How does a small protein grip a surface where long, positively charged arginines lie beside a hydrophobic stretch of helix and an exposed loop? Charged groups need partners to replace the water they shed, while nonpolar groups need a close fit. That is the problem posed by this site on a bacterial DUF3368 domain-containing protein.

The target sequence is: MSAMPTVVCNSGPLITLGKLNRLDLLLDLYGQVQITTSVYDEVVTQGMARGMSDALTVRLFWQRQRWPIVTVPEAVLTAYTPLVILDPGEIEVLALAQTLAEPLVLLDDETARAEARRVGLHVRGTLGVLAQAHRQGLLSFPQLELLINEIAARPDIWIATRLCEQVLEISRSCS

The starting design is a helical minibinder of 66 residues: MSPYQRLVRAYRENPEAARRLALLLLDMGELDNMPDKELYEEFARAHREKDDERALEILEEVVRRQ

A model of the two together, with the target as the first chain:
């Protein structure tokens, strides 16, 4: 197996995996994941202030793993101009990723994923992370199904039910 | 059948449906194991630009290398 990708995670996948208590999959799949200071602030700092339980889960996980929390240099930010409107945190994630060798970006927003692919970045959403875990033998298909069904059922996780169904269909037929 | 073989068949039968399947597979990382970065980048470009002929050509090349 060649070198593992350098993974940068946006807020959406981090929050959802935190809510599922499956941040361990990031360790098992990737070994290390980077986030920006803006993502950490949104998920952990602001989440703690709002009483979100996943904020504490993410904080404790990052403290234990000592994974990078990166402040993106202004020079890196100014070198990147997206062709679509993205929020500032997404711009920072994509700008950082473009500086890395073999980057993989974890993103759930469709517009952000399309822009990432436009600039040559590999991307994966939360459901894609779970599907990858299944492909690599970290989750059986029934385990994958339970997690995706939880995502579809939870009102505090904003991933379309139709997308959940499509991912399960593909994962079943590929297994 | 590999994801690439599925896409080749889909593009030959119905390019619009093939583009939707390709988007899903890209989002799931099912196409991350293309033989080299240039093929991946060119496929992603062809897909985004709806250049179905080029997309199919790239997928056929990936299948031949299997």
């Amino acid at each position: 197996m060649s070198a593992m990708p350098t993974v940068v995670c946006n807020s959406g996948p981090l929050i959802t995996l935190g809510k599922l208590n499956r941040l361990d999959l990031l360790l098992d799949l990737y070994g290390q994941v980077q986030i920006t200071t803006s993502v950490y602030d949104e998920v952990v700092t602001q989440g703690m202030a709002r009483g979100m339980s996943d904020a504490l889960t993410v904080r404790l996980f990052w403290q234990r793993q000592r994974w990078p929390i990166v402040t993106v240099p202004e020079a890196v930010l100014t070198a990147y101009t997206p062709l679509v409107i993205l929020d500032p945190g997404e711009i920072e994630v994509l700008a950082l990723a473009q500086t890395l060798a073999e980057p993989l970006v974890l993103l759930d927003d469709e517009t952000a994923r399309a822009e990432a692919r436009r600039v040559g970045l590999h991307v994966r959403g939360t459901l894609g992370v779970l599907a990858q875990a299944h492909r690599q033998g970290l989750l059986s298909f029934p385990q994958l199904e339970l997690l995706i069904n939880e995502i579809a059922a939870r009102p505090d996780i904003w991933i379309a039910t139709r997308l959940c169904e499509q991912v399960l269909e593909i994962s079943r037929s590929c297994s | 059948m590999s994801p690439y073989q599925r896409l080749v068949r889909a593009y030959r039968e119905n390019p619009e449906a093939a583009r939707r399947l390709a988007l899903l597979l890209l989002d799931m990382g099912e196409l991350d194991n293309m033989p080299d970065k240039e093929l991946y980048e060119e496929f992603a470009r062809a897909h985004r630009e709806k250049d179905d002929e080029r997309a199919l050509e790239i997928l056929e090349e990936v299948v031949r290398r299997q």

Every structure and outcome here reflects a computational view of the interface, not a laboratory measurement. Each variant is made from, and compared with, the best design so far, called the incumbent. Swaps are always in the binder, and residues numbered above 66 belong to the target.

What happens with Leu24Val, in the binder's second helix? Predicted affinity increases, and the variant becomes the incumbent. Leucine rests against the target's Gln166 and Ile170, and valine keeps both while adding Leu163. Binder Leu21 also meets Ile170, although Arg6 loses its hydrogen bond to Ser173. The shorter side chain may let the helices settle closer together.

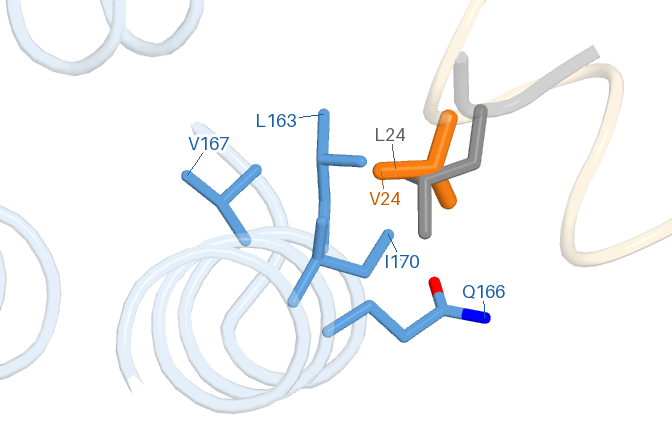
Leu24Val is shown with the old side chain in gray, the new one in orange, and target residues Leu163, Gln166, Val167 and Ile170 in blue. These views use one predicted model apiece and draw its polar contacts as dashes; the text goes by what most predictions agree on, which may be fewer bonds.

How does Tyr40Trp, in the third helix, fare? It is predicted to boost binding and is carried forward. Tyrosine lies against the target's His122 and hydrogen-bonds to the backbone of Leu121. Tryptophan gives up that bond but spreads across Arg117, Gly120, Leu121 and His122, and the Arg6 bond to Ser173 returns. Broad coverage of this loop seems to be worth more than the hydroxyl.

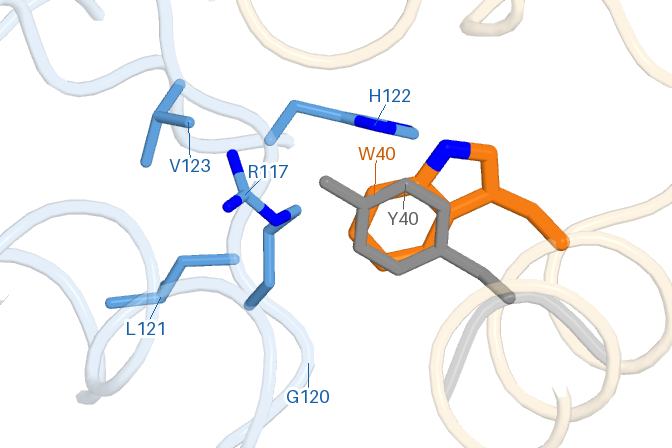
Tyr40Trp is shown beside target Arg117 and the loop from Gly120 to Val123.

What does Leu26Asp do in the second helix? The modelled interaction gets weaker, so leucine stays. Aspartate trades leucine's packing against target Arg117 for a hydrogen bond to His122 and a backbone hydrogen bond with Arg124. Its neighbor Asp27 also engages Arg124, but loses its salt bridge to Arg117 and its packing against Arg113. The new polar contacts apparently do not repay those losses.

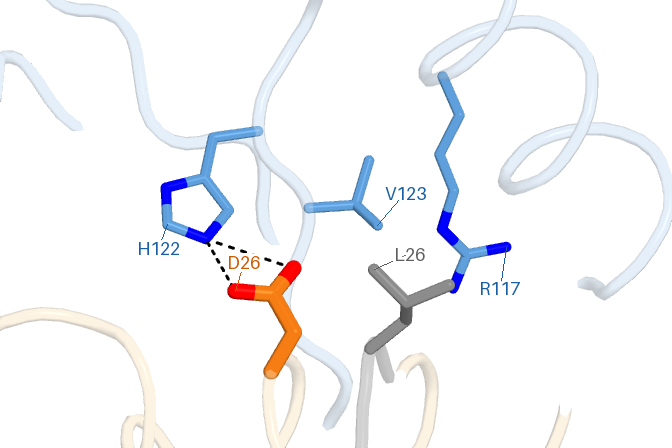
Leu26Asp appears with target Arg117, His122 and Val123.

What follows from Asp32Ile, in the loop after the second helix? Predicted affinity decreases sharply, and the binder can no longer be placed reliably. Aspartate touches and hydrogen-bonds to target His122 while forming a salt bridge with Arg124. Isoleucine can supply neither polar interaction, which probably removes an anchor.

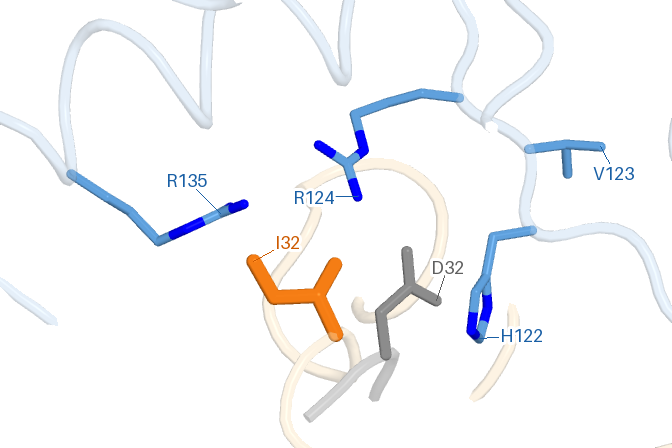
Asp32Ile is overlaid on the earlier design's pose, near target His122, Arg124 and Arg135.

How does Arg48Trp, in the third helix, compare? It is inferior by the score. Tryptophan keeps arginine's contact with target Arg118 and adds Ala114. Elsewhere, however, the Arg6 bond to Ser173 disappears, as does a backbone hydrogen bond between Asp27 and Gly125. The bulky ring may gain local contact at the expense of the overall fit.

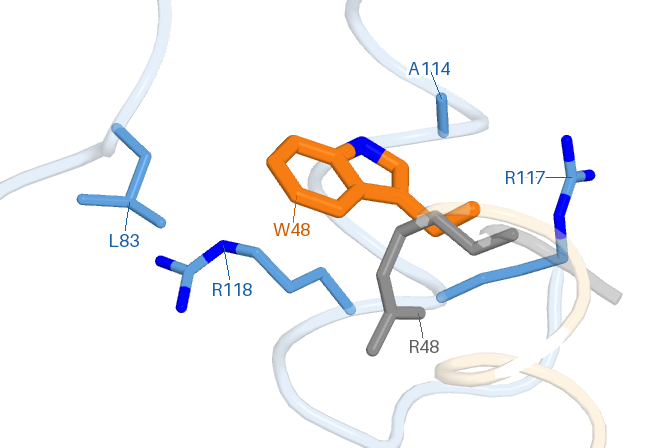
Arg48Trp is drawn with target Leu83, Ala114, Arg117 and Arg118.

What if Asp32Gln and Trp40Ile arrive together? The pair is predicted to diminish binding greatly. Neither new residue holds a lasting contact, so the links from position 32 to His122 and Arg124 vanish along with tryptophan's coverage of the target loop. Losing either the charge or the broad ring could be costly, and this variant cannot separate the two.

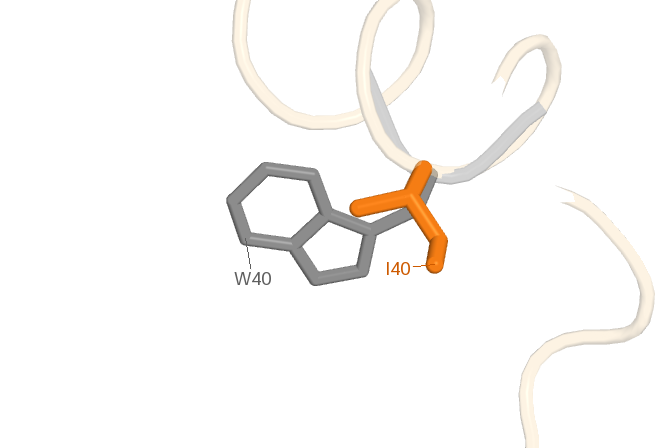
Trp40Ile is shown with the old binder laid onto the new pose and no target residue close enough to draw.

Where does Trp40Phe leave the design? The modelled interaction gets much weaker. Phenylalanine still meets target Arg117 and His122 but misses Gly120 and Leu121, and binder Lys37 loses its hydrogen bond to the Gly120 backbone. Tyrosine and tryptophan each reach Leu121, which suggests that an aromatic ring here must also extend to that part of the loop.

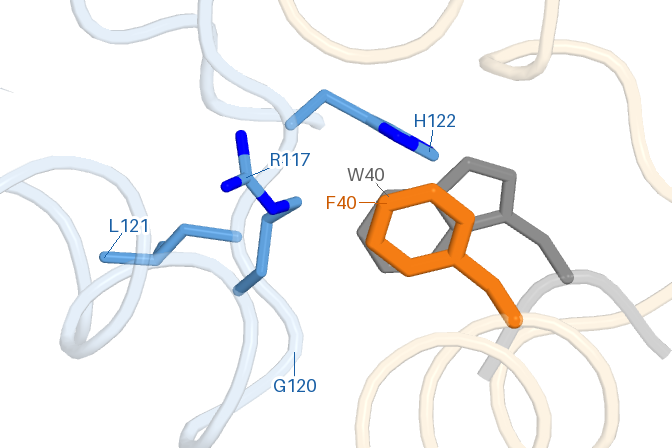
Trp40Phe is shown against target Arg117, Gly120, Leu121 and His122.

What comes of combining Glu41Ser and Arg48Tyr in the third helix? Predicted affinity decreases. Position 41 only grazes target Gly120 with either side chain, while tyrosine at 48 contacts Ala114 in place of Arg118. The result fits the idea that aromatics suit position 48 less well than arginine does, though the serine may contribute.

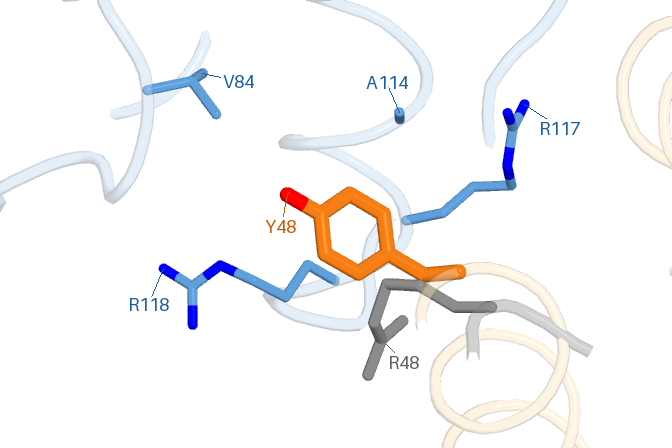
Arg48Tyr appears among target Val84, Ala114, Arg117 and Arg118.

How about Arg6Tyr, in the first helix, together with Asp32Glu? This variant is far inferior by the score and has no dependable placement on the target. The swaps alter both the residue that bonds to Ser173 and the one that holds His122 and Arg124. Without a trustworthy structure, the contacts cannot tell us which matters more.

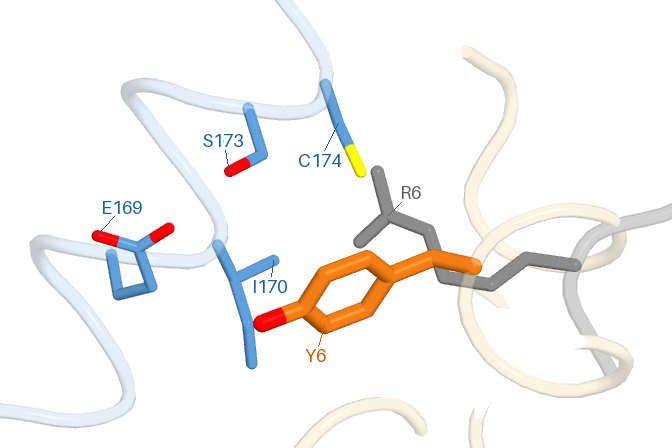
Arg6Tyr is drawn near target Glu169, Ile170, Ser173 and Cys174.

What does Asp32Glu do alone? It is predicted to diminish binding severely. Glutamate preserves the salt bridge with target Arg124 but loses the hydrogen bond and packing with His122. Binder Asp27 also loses its bridge to Arg117, and Val24 parts from Ile170. The charge is unchanged, so one extra methylene appears enough to disturb the fit across the site.

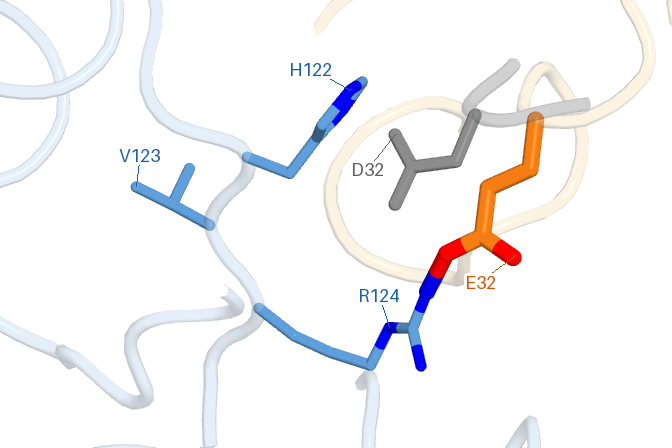
Asp32Glu is shown beside target His122, Val123 and Arg124.

What is the effect of the loop swaps Ser2Asp and Glu30Val? The modelled interaction gets stronger, and both join the incumbent. Position 2 has no persistent contact before or after. Valine at 30 still leans on target Arg135 but gives up glutamate's salt bridge, and the Asp27 backbone bond to Gly125 is also lost. The contacts do not explain the gain, and neither swap can be credited alone.

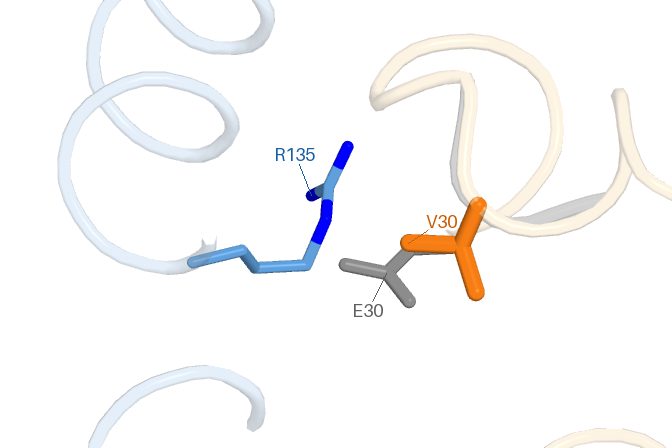
Glu30Val is shown next to target Arg135.

How does the design respond to Met28Pro, in the second helix, plus Asp32Glu? Predicted affinity decreases steeply, with no reliable bound arrangement. Methionine nestles against target Val167 and Ile170 and makes a backbone hydrogen bond with Arg135. Proline lacks that reach, but Asp32Glu is already damaging alone, so proline's share is unclear.

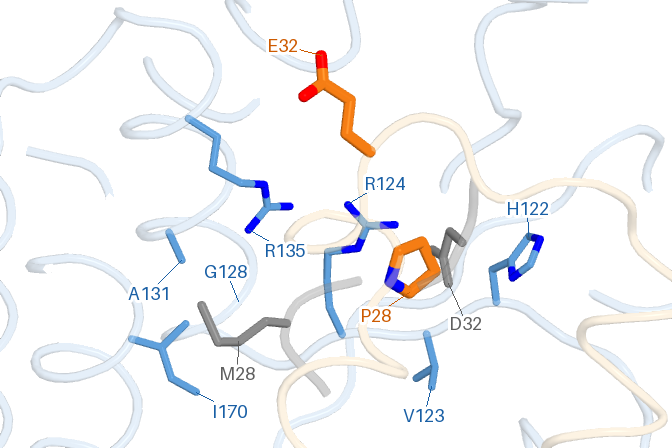
Met28Pro and Asp32Glu are overlaid on the earlier pose, with target residues including His122, Arg124, Arg135 and Ile170.

What if Met28Pro is paired with Arg45Glu, in the third helix? The result is far inferior by the score, and the binder's position is uncertain. Asp32 is intact here, and Arg45 has no regular contact with the target. Suspicion therefore falls on proline, although the charge reversal could also matter.

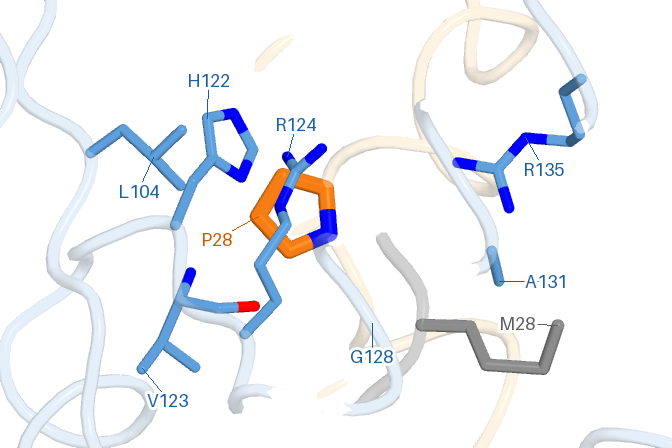
Met28Pro is laid onto the earlier pose near target Arg124, Gly128, Ala131 and Arg135.

And Gln5Asn, in the first helix, with Met28Pro? The modelled interaction again gets much weaker, and no convincing complex emerges. Gln5Asn is a conservative change at a position with no stable hold on the target. Proline is the likelier cause, since it removes methionine's packing and lacks the backbone NH that a helix uses for hydrogen bonding.

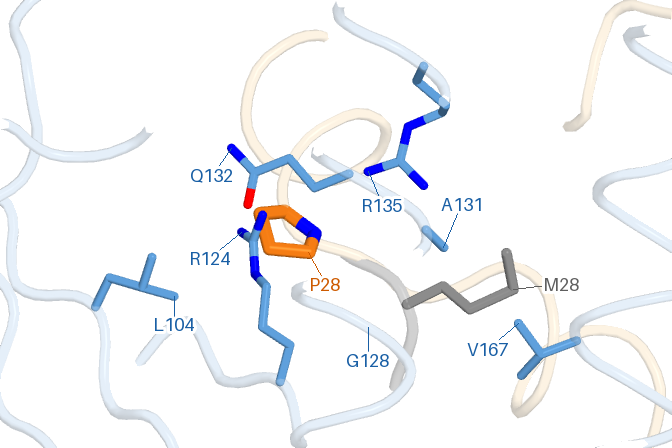
Met28Pro is superimposed on the earlier pose beside target Ala131, Gln132, Arg135 and Val167.

What happens when Leu23Lys accompanies Met28Pro in the second helix? The combination is predicted to diminish binding greatly, leaving the placement unresolved. Leu23 only brushes target Glu110 and Arg117. Lysine might be repelled by that arginine, but proline is the common thread in these results, even though it is never tested alone.

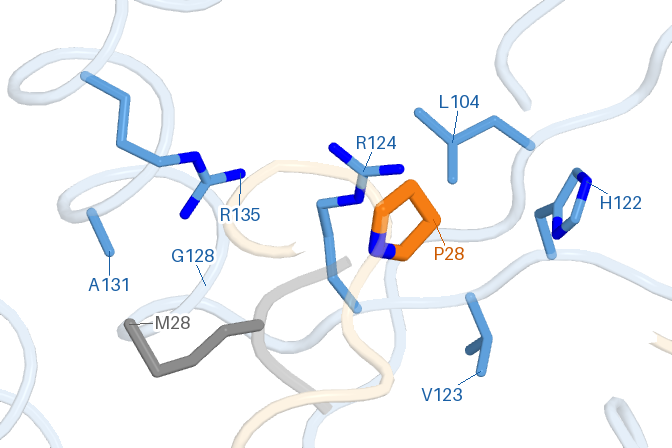
Met28Pro is set on the earlier pose, with target residues including Leu104, His122, Gly128 and Arg135.

How does Asp32Glu fare alongside Ala55Val, in the fourth helix? Predicted affinity decreases by a wide margin. Position 55 makes no sustained contact either way, and glutamate again keeps target Arg124 while losing His122. Binder Met28 gains Ala131, but the Asp27 bridge to Arg117 and the Lys37 bond to Gly120 both go. The pattern resembles that of Asp32Glu alone.

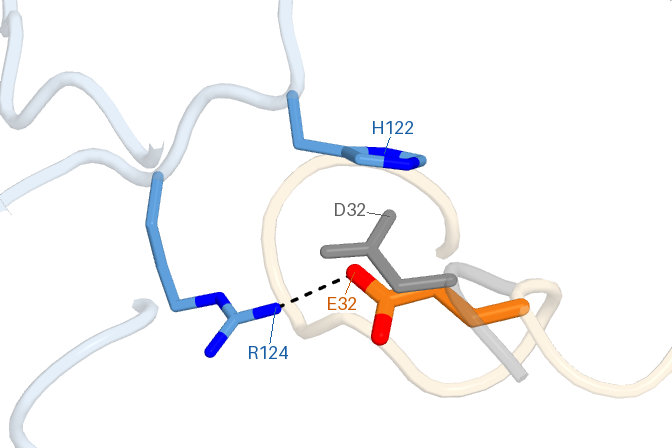
Asp32Glu is drawn with target His122 and Arg124.

The best design overall carries Ser2Asp, Leu24Val, Glu30Val and Tyr40Trp. It is far superior to the start by the score, and its interface is predicted with confidence.

Its sequence is: MDPYQRLVRAYRENPEAARRLALVLLDMGVLDNMPDKELWEEFARAHREKDDERALEILEEVVRRQ

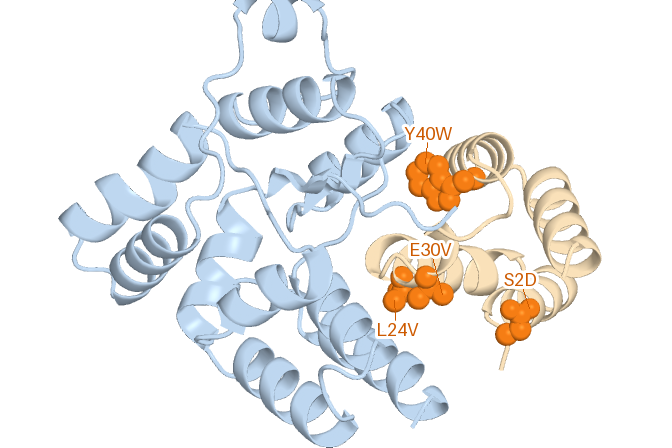
The whole final complex is shown with the target in pale blue, the binder in pale orange, and the side chains that differ from the start as orange spheres.

What, then, does this target want from a binder? Against the helix bearing Leu163, Val167 and Ile170, the predictions favor nonpolar side chains: a compact valine at 24 and methionine at 28, supported by Leu21 and Leu25. Along the target loop, they favor tryptophan's broad ring at 40 and a short aspartate at 32 that engages both His122 and Arg124, with Lys37 bonding to the Gly120 backbone.

The target's other arginines take a mixture of charge pairing and packing. Asp27 bridges to Arg113 and Arg117, while Leu26, Val30 and Arg48 rest against Arg117, Arg135 and Arg118, respectively. The predictions argue against a longer or uncharged residue at 32, a smaller side chain at 40, aspartate at 26, aromatics at 48 and, most likely, proline at 28. Even on this arginine-rich surface, they favor an acid only where its position and length fit.